Scientist: Our target is bacterial phosphoribosyl-ATP pyrophosphatase, an enzyme of histidine biosynthesis. The site is a mostly helical surface with a hydrophobic patch flanked by charged residues.

The target sequence is: MKCGISAAMFEQVYEVIRERKQSSPEKSYVASLMTKGTDAILKKIGEESAEVIIAAKNKNRDEQIHEITDLCFHMLVLMVDQGLTPEDISREFEKRFGQSGLEEKAQRQ

The starting minibinder, 85 residues long, is: SDEDDNEVLNMSEEELEQLFEILKNLIETQIRAAESFGNKKLAKAFIEIGLRQLRRIERNSKSPKLRKEIREYRRELRERMKALQ

In silico complex, binder last:
Amino acid sequence: MKCGISAAMFEQVYEVIRERKQSSPEKSYVASLMTKGTDAILKKIGEESAEVIIAAKNKNRDEQIHEITDLCFHMLVLMVDQGLTPEDISREFEKRFGQSGLEEKAQRQ
Amino acid sequence: SDEDDNEVLNMSEEELEQLFEILKNLIETQIRAAESFGNKKLAKAFIEIGLRQLRRIERNSKSPKLRKEIREYRRELRERMKALQ
């Protein structure tokens, strides 16, 4: 497994989460979250979303990076929990990349 | 985290008011989503998170009007949490 610059890092973190899911809950944060269930993951996503908003308004670069990273991490935990893959997300972006987001919304109206 | 209760936010009063409106909208969306699935436990969790974040704004605001609006909304949230049991 080789570390890439962008998409590959996203995939690498996903695979690390998958591996830690199989650890004992006492030894792994990810395993602990998975054992508590989907609602525990959703709670973290909600909390980190609020922290991202506050960090952005607070104009603190390091805080923003920290909170955005935490949000992304917990979204990946949810994906592992739900059986969604980075490839599923990439395919969705590819559908949208061939069309403007604004153009697509205009067509729906 | 819980230790963020004493965090000093470097925002103007206008920015704090804007943040309050954004967070209020987020909190309401989170609660409605949880309630639409009958998930009272998750709705309570979102209220608890919201109460903490709103207190941070309240403590950093010097505007009596904004502080009052935040306190009123926090009171409404606490009453909703009691109703969820």

Colleague: None of these binders has been made or tested, so structures and outcomes alike are predictions. At the start, the binder's second and third helices cover the target's Ala50, Ile53 and Ile54. Around that patch, the target offers acidic Glu47 and Glu51 and basic Lys57 and Lys59.

Scientist: What is the net effect on binding of changing the binder's Asp4 to Lys and Gln53 to Val?

Colleague: A large predicted gain, making this design the current lead. In the first helix, Asp4 sits near a like charge, the target's Glu51, whereas Lys4 forms salt bridges with the target's Glu51 and Glu67. Val53, in the third helix, keeps the packing on target Ile54 but gives up target Ala50 and Glu51. Replacing repulsion with attraction is a plausible cause, though neither edit is isolated.

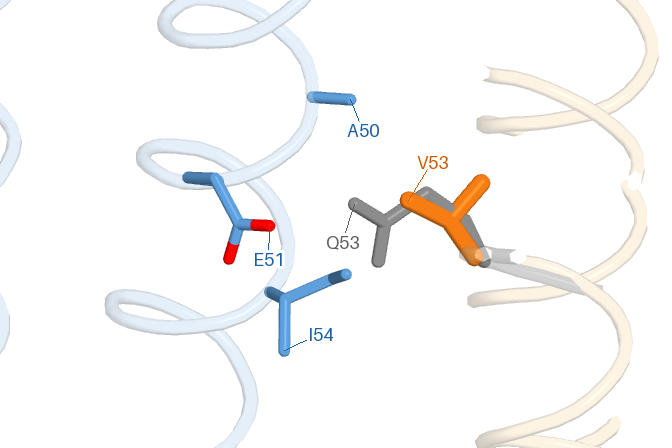
Gln53 to Val, with the old side chain gray, the new one orange, and target Ala50, Glu51 and Ile54 blue. Dashes in these pictures mark polar contacts in a single prediction; the text follows the consensus of the predictions, so the two can differ.

Scientist: Is binding worse or better with Glu7 to Gln and Asn60 to Gln?

Colleague: Neither; predicted binding is about the same, so the current lead stays. Loop residue 7 trades a hydrogen bond to target Asn58 for one to target Glu63, whose charge it no longer shares. Position 60, in the third helix, makes no lasting contact either way.

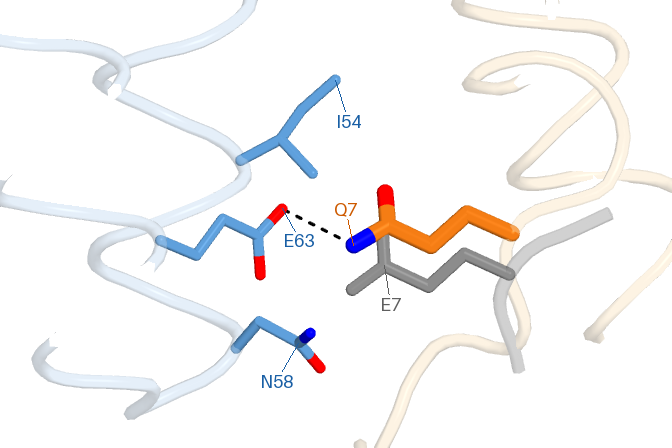
Glu7 to Gln, with target Ile54, Asn58 and Glu63.

Scientist: Are Val8 to Ser, Leu23 to Phe and Phe46 to Tyr predicted to strengthen or weaken binding?

Colleague: Predicted to weaken it, so they are dropped. Ser8 loses a faint contact with target Asn58, and Tyr46 only grazes target Leu42. Phe23 still covers the hydrophobic patch, but its second-helix neighbours Leu19 and Leu26 lose target Ile54 and Ala50, respectively. The bulkier ring may crowd them, although any of the edits could contribute.

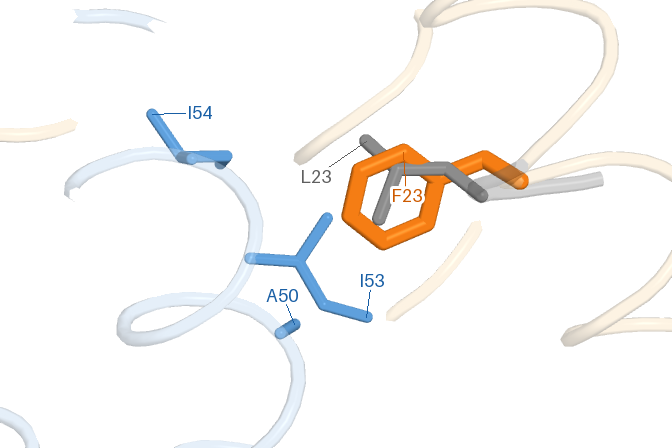
Leu23 to Phe, with target Ala50, Ile53 and Ile54.

Scientist: Could Met11 to Leu and Asn39 to Asp cost the binder some grip?

Colleague: Yes, the predicted grip loosens greatly, and no reliable bound arrangement emerges. In the current lead's loops, Met11 rests against target Lys57 and Asn58, and Asn39 hydrogen-bonds to target Asp39. Facing aspartates could repel, and branched leucine may fit less well than flexible methionine.

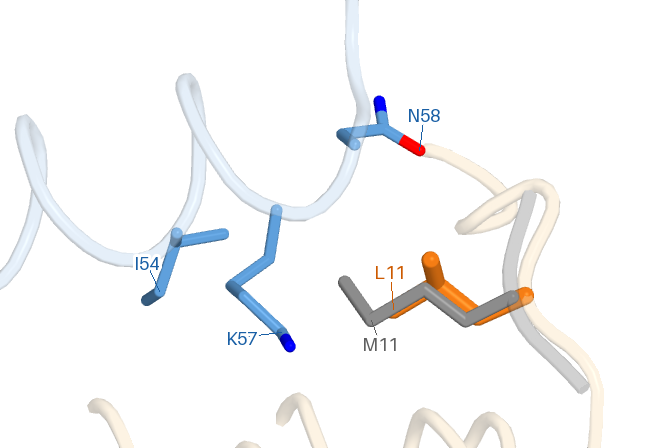
Met11 to Leu, with target Ile54, Lys57 and Asn58.

Scientist: What do you predict for target engagement with Glu7 to His, Leu42 to Ile and Arg52 to Asn?

Colleague: Probably much weaker engagement, and the binder cannot be placed with confidence. In the current lead, Glu7 hydrogen-bonds to target Asn58, Leu42 lies against target Leu42 and Lys43, and Arg52 pairs with target Glu47 and Glu51. Short, neutral asparagine cannot replace those salt bridges, which may explain part of the loss.

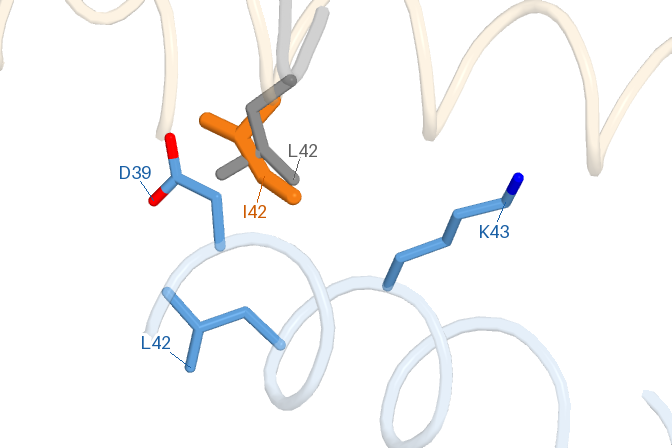
Binder Leu42 to Ile, with target Asp39, Leu42 and Lys43.

Scientist: Explain what Gln18 to Glu and Ala45 to Ser do to binding.

Colleague: They enhance predicted binding, and both join the current lead. At position 18, in the second helix, a hydrogen bond to target Lys57 becomes a salt bridge. Ser45, in the third helix, meets target Lys43 as alanine does. The new charge pair seems the likelier contributor, but the edits come together.

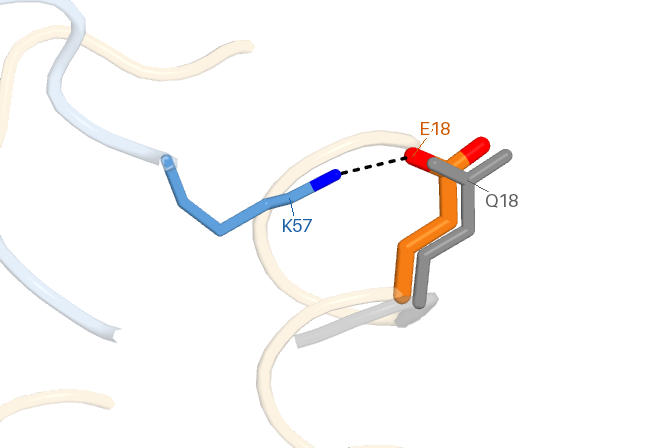
Gln18 to Glu, with target Lys57.

Scientist: What is the net effect of Leu9 to Trp?

Colleague: A net gain in predicted binding, so it is carried forward. Leucine in this loop only brushes target Ile54 and Asn58, while tryptophan settles onto that isoleucine, and binder Asn10 gains a backbone hydrogen bond to target Lys59. Covering more hydrophobic surface apparently outweighs the losses here: Lys4's bridge to target Glu67 and Val53's contact with target Ile54.

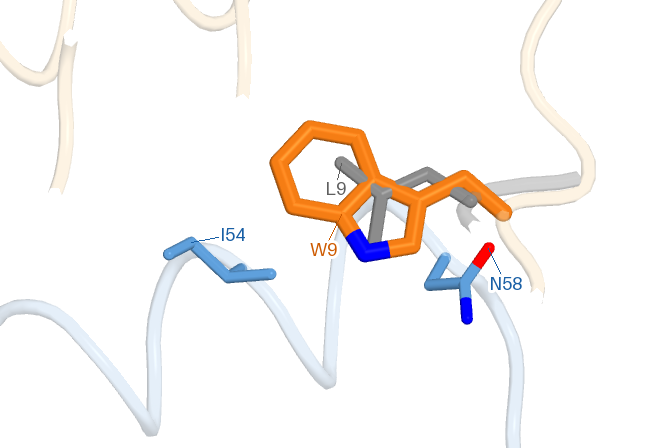
Leu9 to Trp, with target Ile54 and Asn58.

Scientist: Is binding worse or better with Met11 to Leu, Glu15 to Asp and Glu18 to Phe?

Colleague: Far worse in the prediction, with no trustworthy placement of the binder. Phenylalanine cannot keep Glu18's salt bridge to target Lys57, and aspartate may be too short for Glu15's bridge to target Lys59. Leu11 again accompanies a large loss, but its share is unknown.

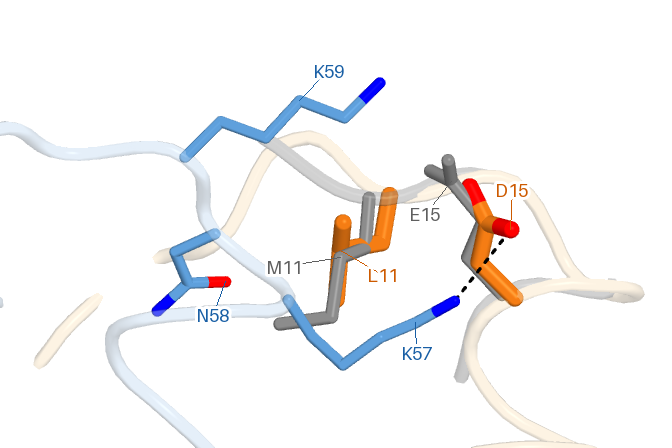
Met11 to Leu and Glu15 to Asp, with target Lys57, Asn58 and Lys59.

Scientist: Should Leu26 to His strengthen or weaken binding?

Colleague: It is predicted to weaken it. Leu26, in the second helix, lies against target Ser49 and Ala50. Histidine hydrogen-bonds to that serine and contacts target Ala50 and Ile53, but binder Asn10 loses target Lys59 and binder Ile49 loses target Lys43. Partly burying a polar ring may cost more than the new bond repays, even with Lys4 regaining salt bridges.

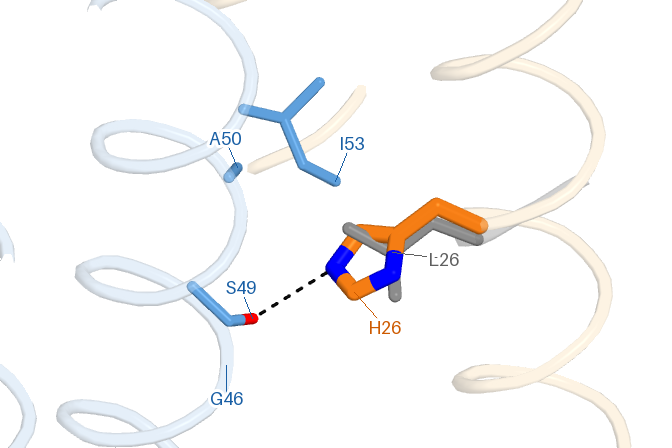
Leu26 to His, with target Gly46, Ser49, Ala50 and Ile53.

Scientist: Could Glu15 to Trp cost the binder some grip?

Colleague: Yes, the modelled grip loosens sharply. Tryptophan at this second-helix position leans on target Lys59 but cannot form glutamate's salt bridge, and binder Asn10 loses its backbone bond to the same lysine. Since this is a single edit, it suggests that pairing with that charge matters more than covering it.

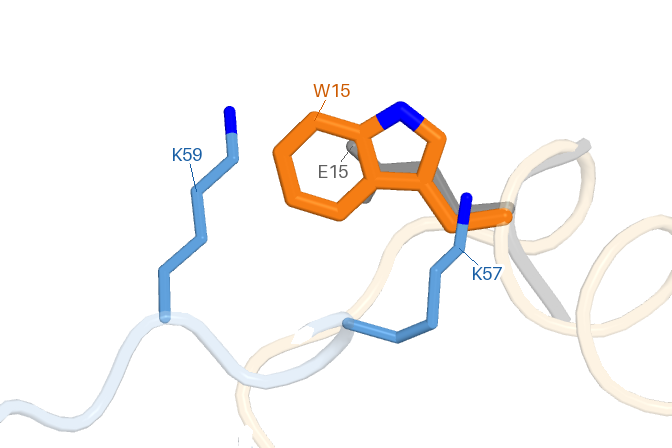
Glu15 to Trp, with target Lys57 and Lys59.

Scientist: Predict the consequence for engagement of Leu26 to His together with Glu58 to Arg.

Colleague: Probably weaker engagement, so the current lead stands. His26 again bonds to target Ser49, and binder Ile49 again loses target Lys43. Binder position 58 has no stable target contact with either charge, and arginine there does not rescue the histidine.

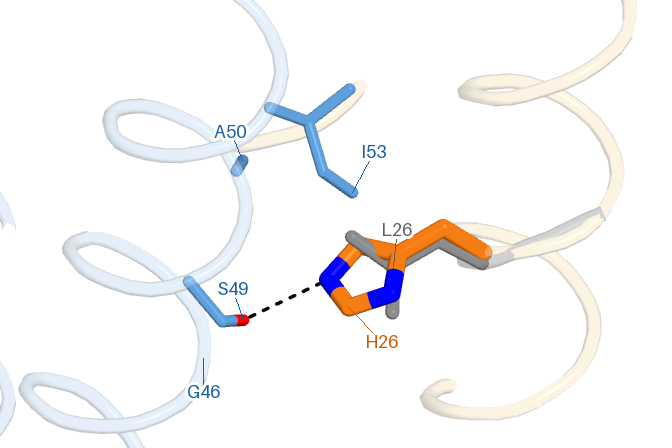
Leu26 to His, with target Gly46, Ser49, Ala50 and Ile53.

Scientist: What do Glu7 to Gln, Glu14 to Ala and Phe37 to Ala do to binding?

Colleague: They enhance computed binding, and this design becomes the current lead. Gln7 gains a hydrogen bond to target Glu63, Lys4 recovers target Glu51 and Glu67, and Trp9 adds packing against target Asn58. Positions 14 and 37, in the second helix, hold no steady contact before or after. Gln7 brings no gain in its earlier pairing with Gln60, so the contacts do not settle which edit is responsible.

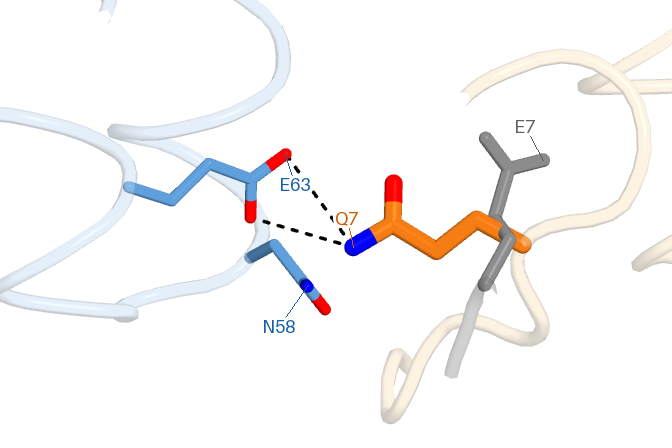
Glu7 to Gln, with target Asn58 and Glu63.

Scientist: What is the net effect of Lys68 to Arg?

Colleague: Essentially none is predicted, and the edit is not kept. This fourth-helix position stays positive, and neither side chain engages the target.

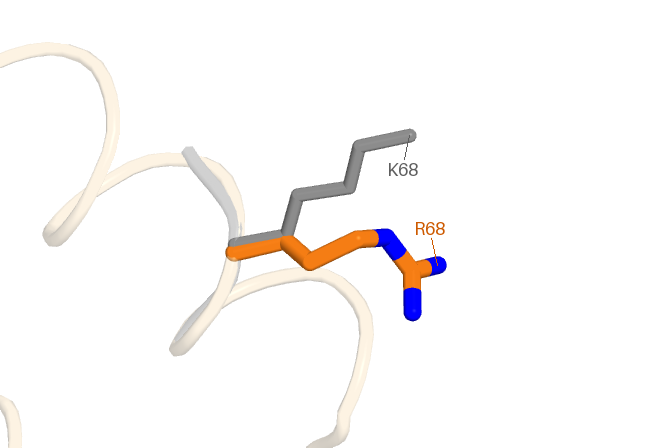
Lys68 to Arg, with no target residue near enough to draw.

Scientist: Is binding worse or better with Glu15 to Arg and Gln30 to Arg?

Colleague: It is expected to be far worse. Arg15 puts a positive charge beside target Lys59, replacing a salt bridge with likely repulsion. Further along the second helix, Arg30 exchanges a hydrogen bond to the backbone of target Gly46 for one to target Ser49, and binder Leu26 loses target Ala50. The result fits a need for glutamate at position 15, though Arg30 may contribute.

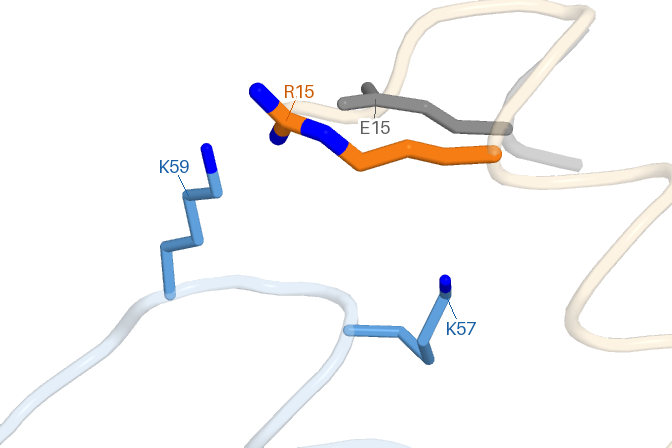
Glu15 to Arg, with target Lys57 and Lys59.

Scientist: Would Ser1 to Asn, Met11 to Glu and Ile22 to Trp strengthen or weaken binding?

Colleague: They are predicted to weaken it greatly. Glu11 keeps target Asn58 but loses methionine's packing on target Lys57, and neighbouring Asn10 loses its backbone bond to target Asn58. Despite its size, Trp22 only skims target Ile53, against which isoleucine packs. Position 1 stays out of contact, so disturbed packing at 11 or 22 is the likelier cause.

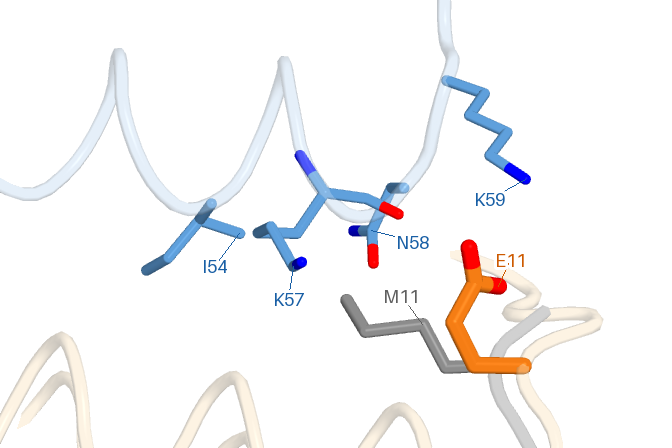
Met11 to Glu, with target Ile54, Lys57, Asn58 and Lys59.

Scientist: Could Lys4 to Thr and Glu15 to Asp cost some grip?

Colleague: Yes, the predicted grip loosens. Thr4 hardly reaches the target's glutamates, losing the salt bridge to target Glu67. Asp15 keeps its negative charge yet loses the bridge to target Lys59. That suggests reach matters as well as charge, although the two losses cannot be separated.

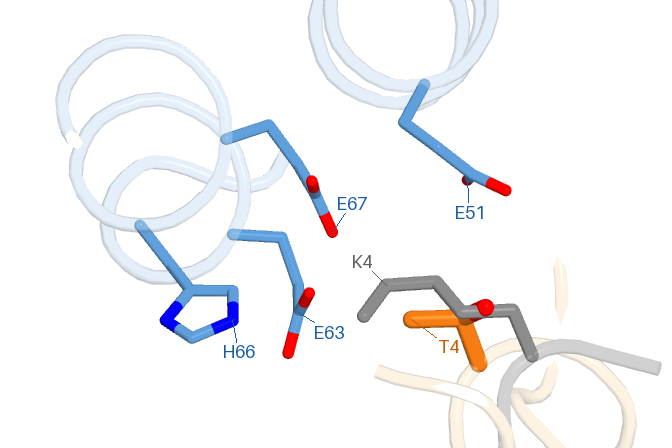
Lys4 to Thr, with target Glu51, Glu63, His66 and Glu67.

Scientist: What follows for engagement from Phe46 to Tyr alone?

Colleague: Probably no change, so the current lead keeps phenylalanine. Tyrosine turns a glancing third-helix contact into packing on target Leu42 and a hydrogen bond to its backbone, without evident benefit. This hints that the earlier loss involving Tyr46 owes more to Ser8 or Phe23, though the surrounding sequence differs.

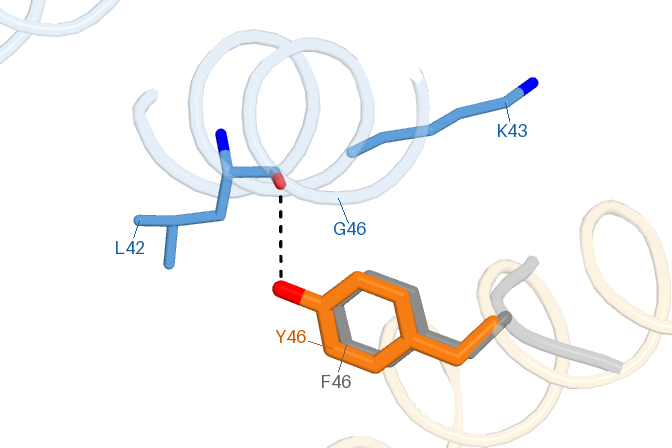
Phe46 to Tyr, with target Leu42, Lys43 and Gly46.

Scientist: Explain what Trp9 to Leu, Gln30 to Leu and Ser45 to Asp do to binding.

Colleague: They leave predicted binding about unchanged and are not adopted. Leu9 has only light contact with target Ile54 and Asn58, Leu30 loses the bond to target Gly46, and Asp45 still rests on target Lys43. Binder Val53 regains target Ile54, which might compensate, as might the new acid beside a lysine. The contacts do not fully explain the balance.

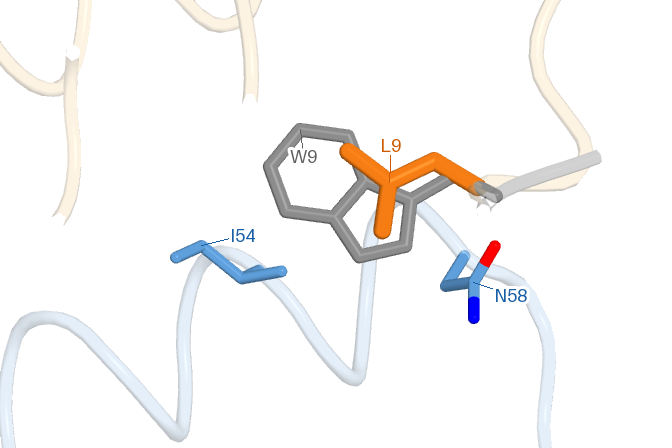
Trp9 to Leu, with target Ile54 and Asn58.

Scientist: What is the net effect of Trp9 to Gln and Glu15 to Gln?

Colleague: A large net loss in predicted binding. Gln9 lets go of target Ile54 and Asn58, and neutral Gln15 scarcely meets target Lys59. A backbone bond to target Asn58 also passes from binder Asn10 to Gln7. Glutamine has glutamate's length without its charge, again pointing to the salt bridge, though losing tryptophan may add to the cost.

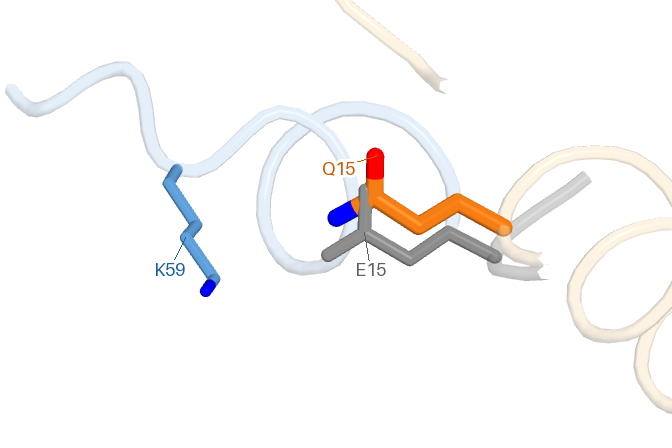
Glu15 to Gln, with target Lys59.

Scientist: Which design is best overall?

Colleague: The current lead, which is predicted to bind far better than the start and has a confidently modelled interface. It carries Asp4 to Lys, Glu7 to Gln, Leu9 to Trp, Glu14 to Ala, Gln18 to Glu, Phe37 to Ala, Ala45 to Ser and Gln53 to Val.

Its sequence is: SDEKDNQVWNMSEAELEELFEILKNLIETQIRAAESAGNKKLAKSFIEIGLRVLRRIERNSKSPKLRKEIREYRRELRERMKALQ

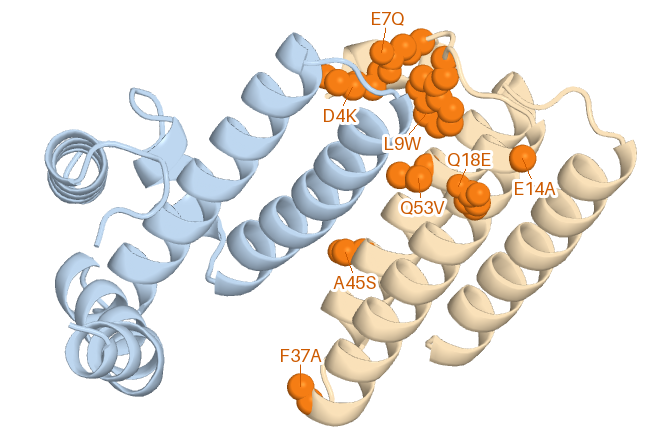
The whole final complex, with the target pale blue, the binder pale orange and side chains that differ from the start as orange spheres.

Scientist: What does this target want from a binder?

Colleague: The predictions favor a hydrophobic centre surrounded by complementary charges. The binder's aliphatic Leu19, Ile22, Leu23 and Leu26 cover target Ala50, Ile53 and Ile54, while Trp9 and Met11 extend the packing toward target Asn58. Tryptophan helps as a single edit, though one combination does about as well without it.

Among the charges, the best-supported choice is Glu15 facing target Lys59, since every design replacing it fares worse. The predictions also favor designs with Glu18 opposite target Lys57, and with long, positive Lys4, Arg52 and Arg56 facing target Glu67, Glu47 and Glu51.

They argue against histidine at binder position 26 and, less directly because those edits come in groups, against aromatic bulk at 22 or 23, replacing Met11, or setting like charges face to face. An extra hydrogen bond does not by itself promise a gain, so preserve the packing and salt bridges first.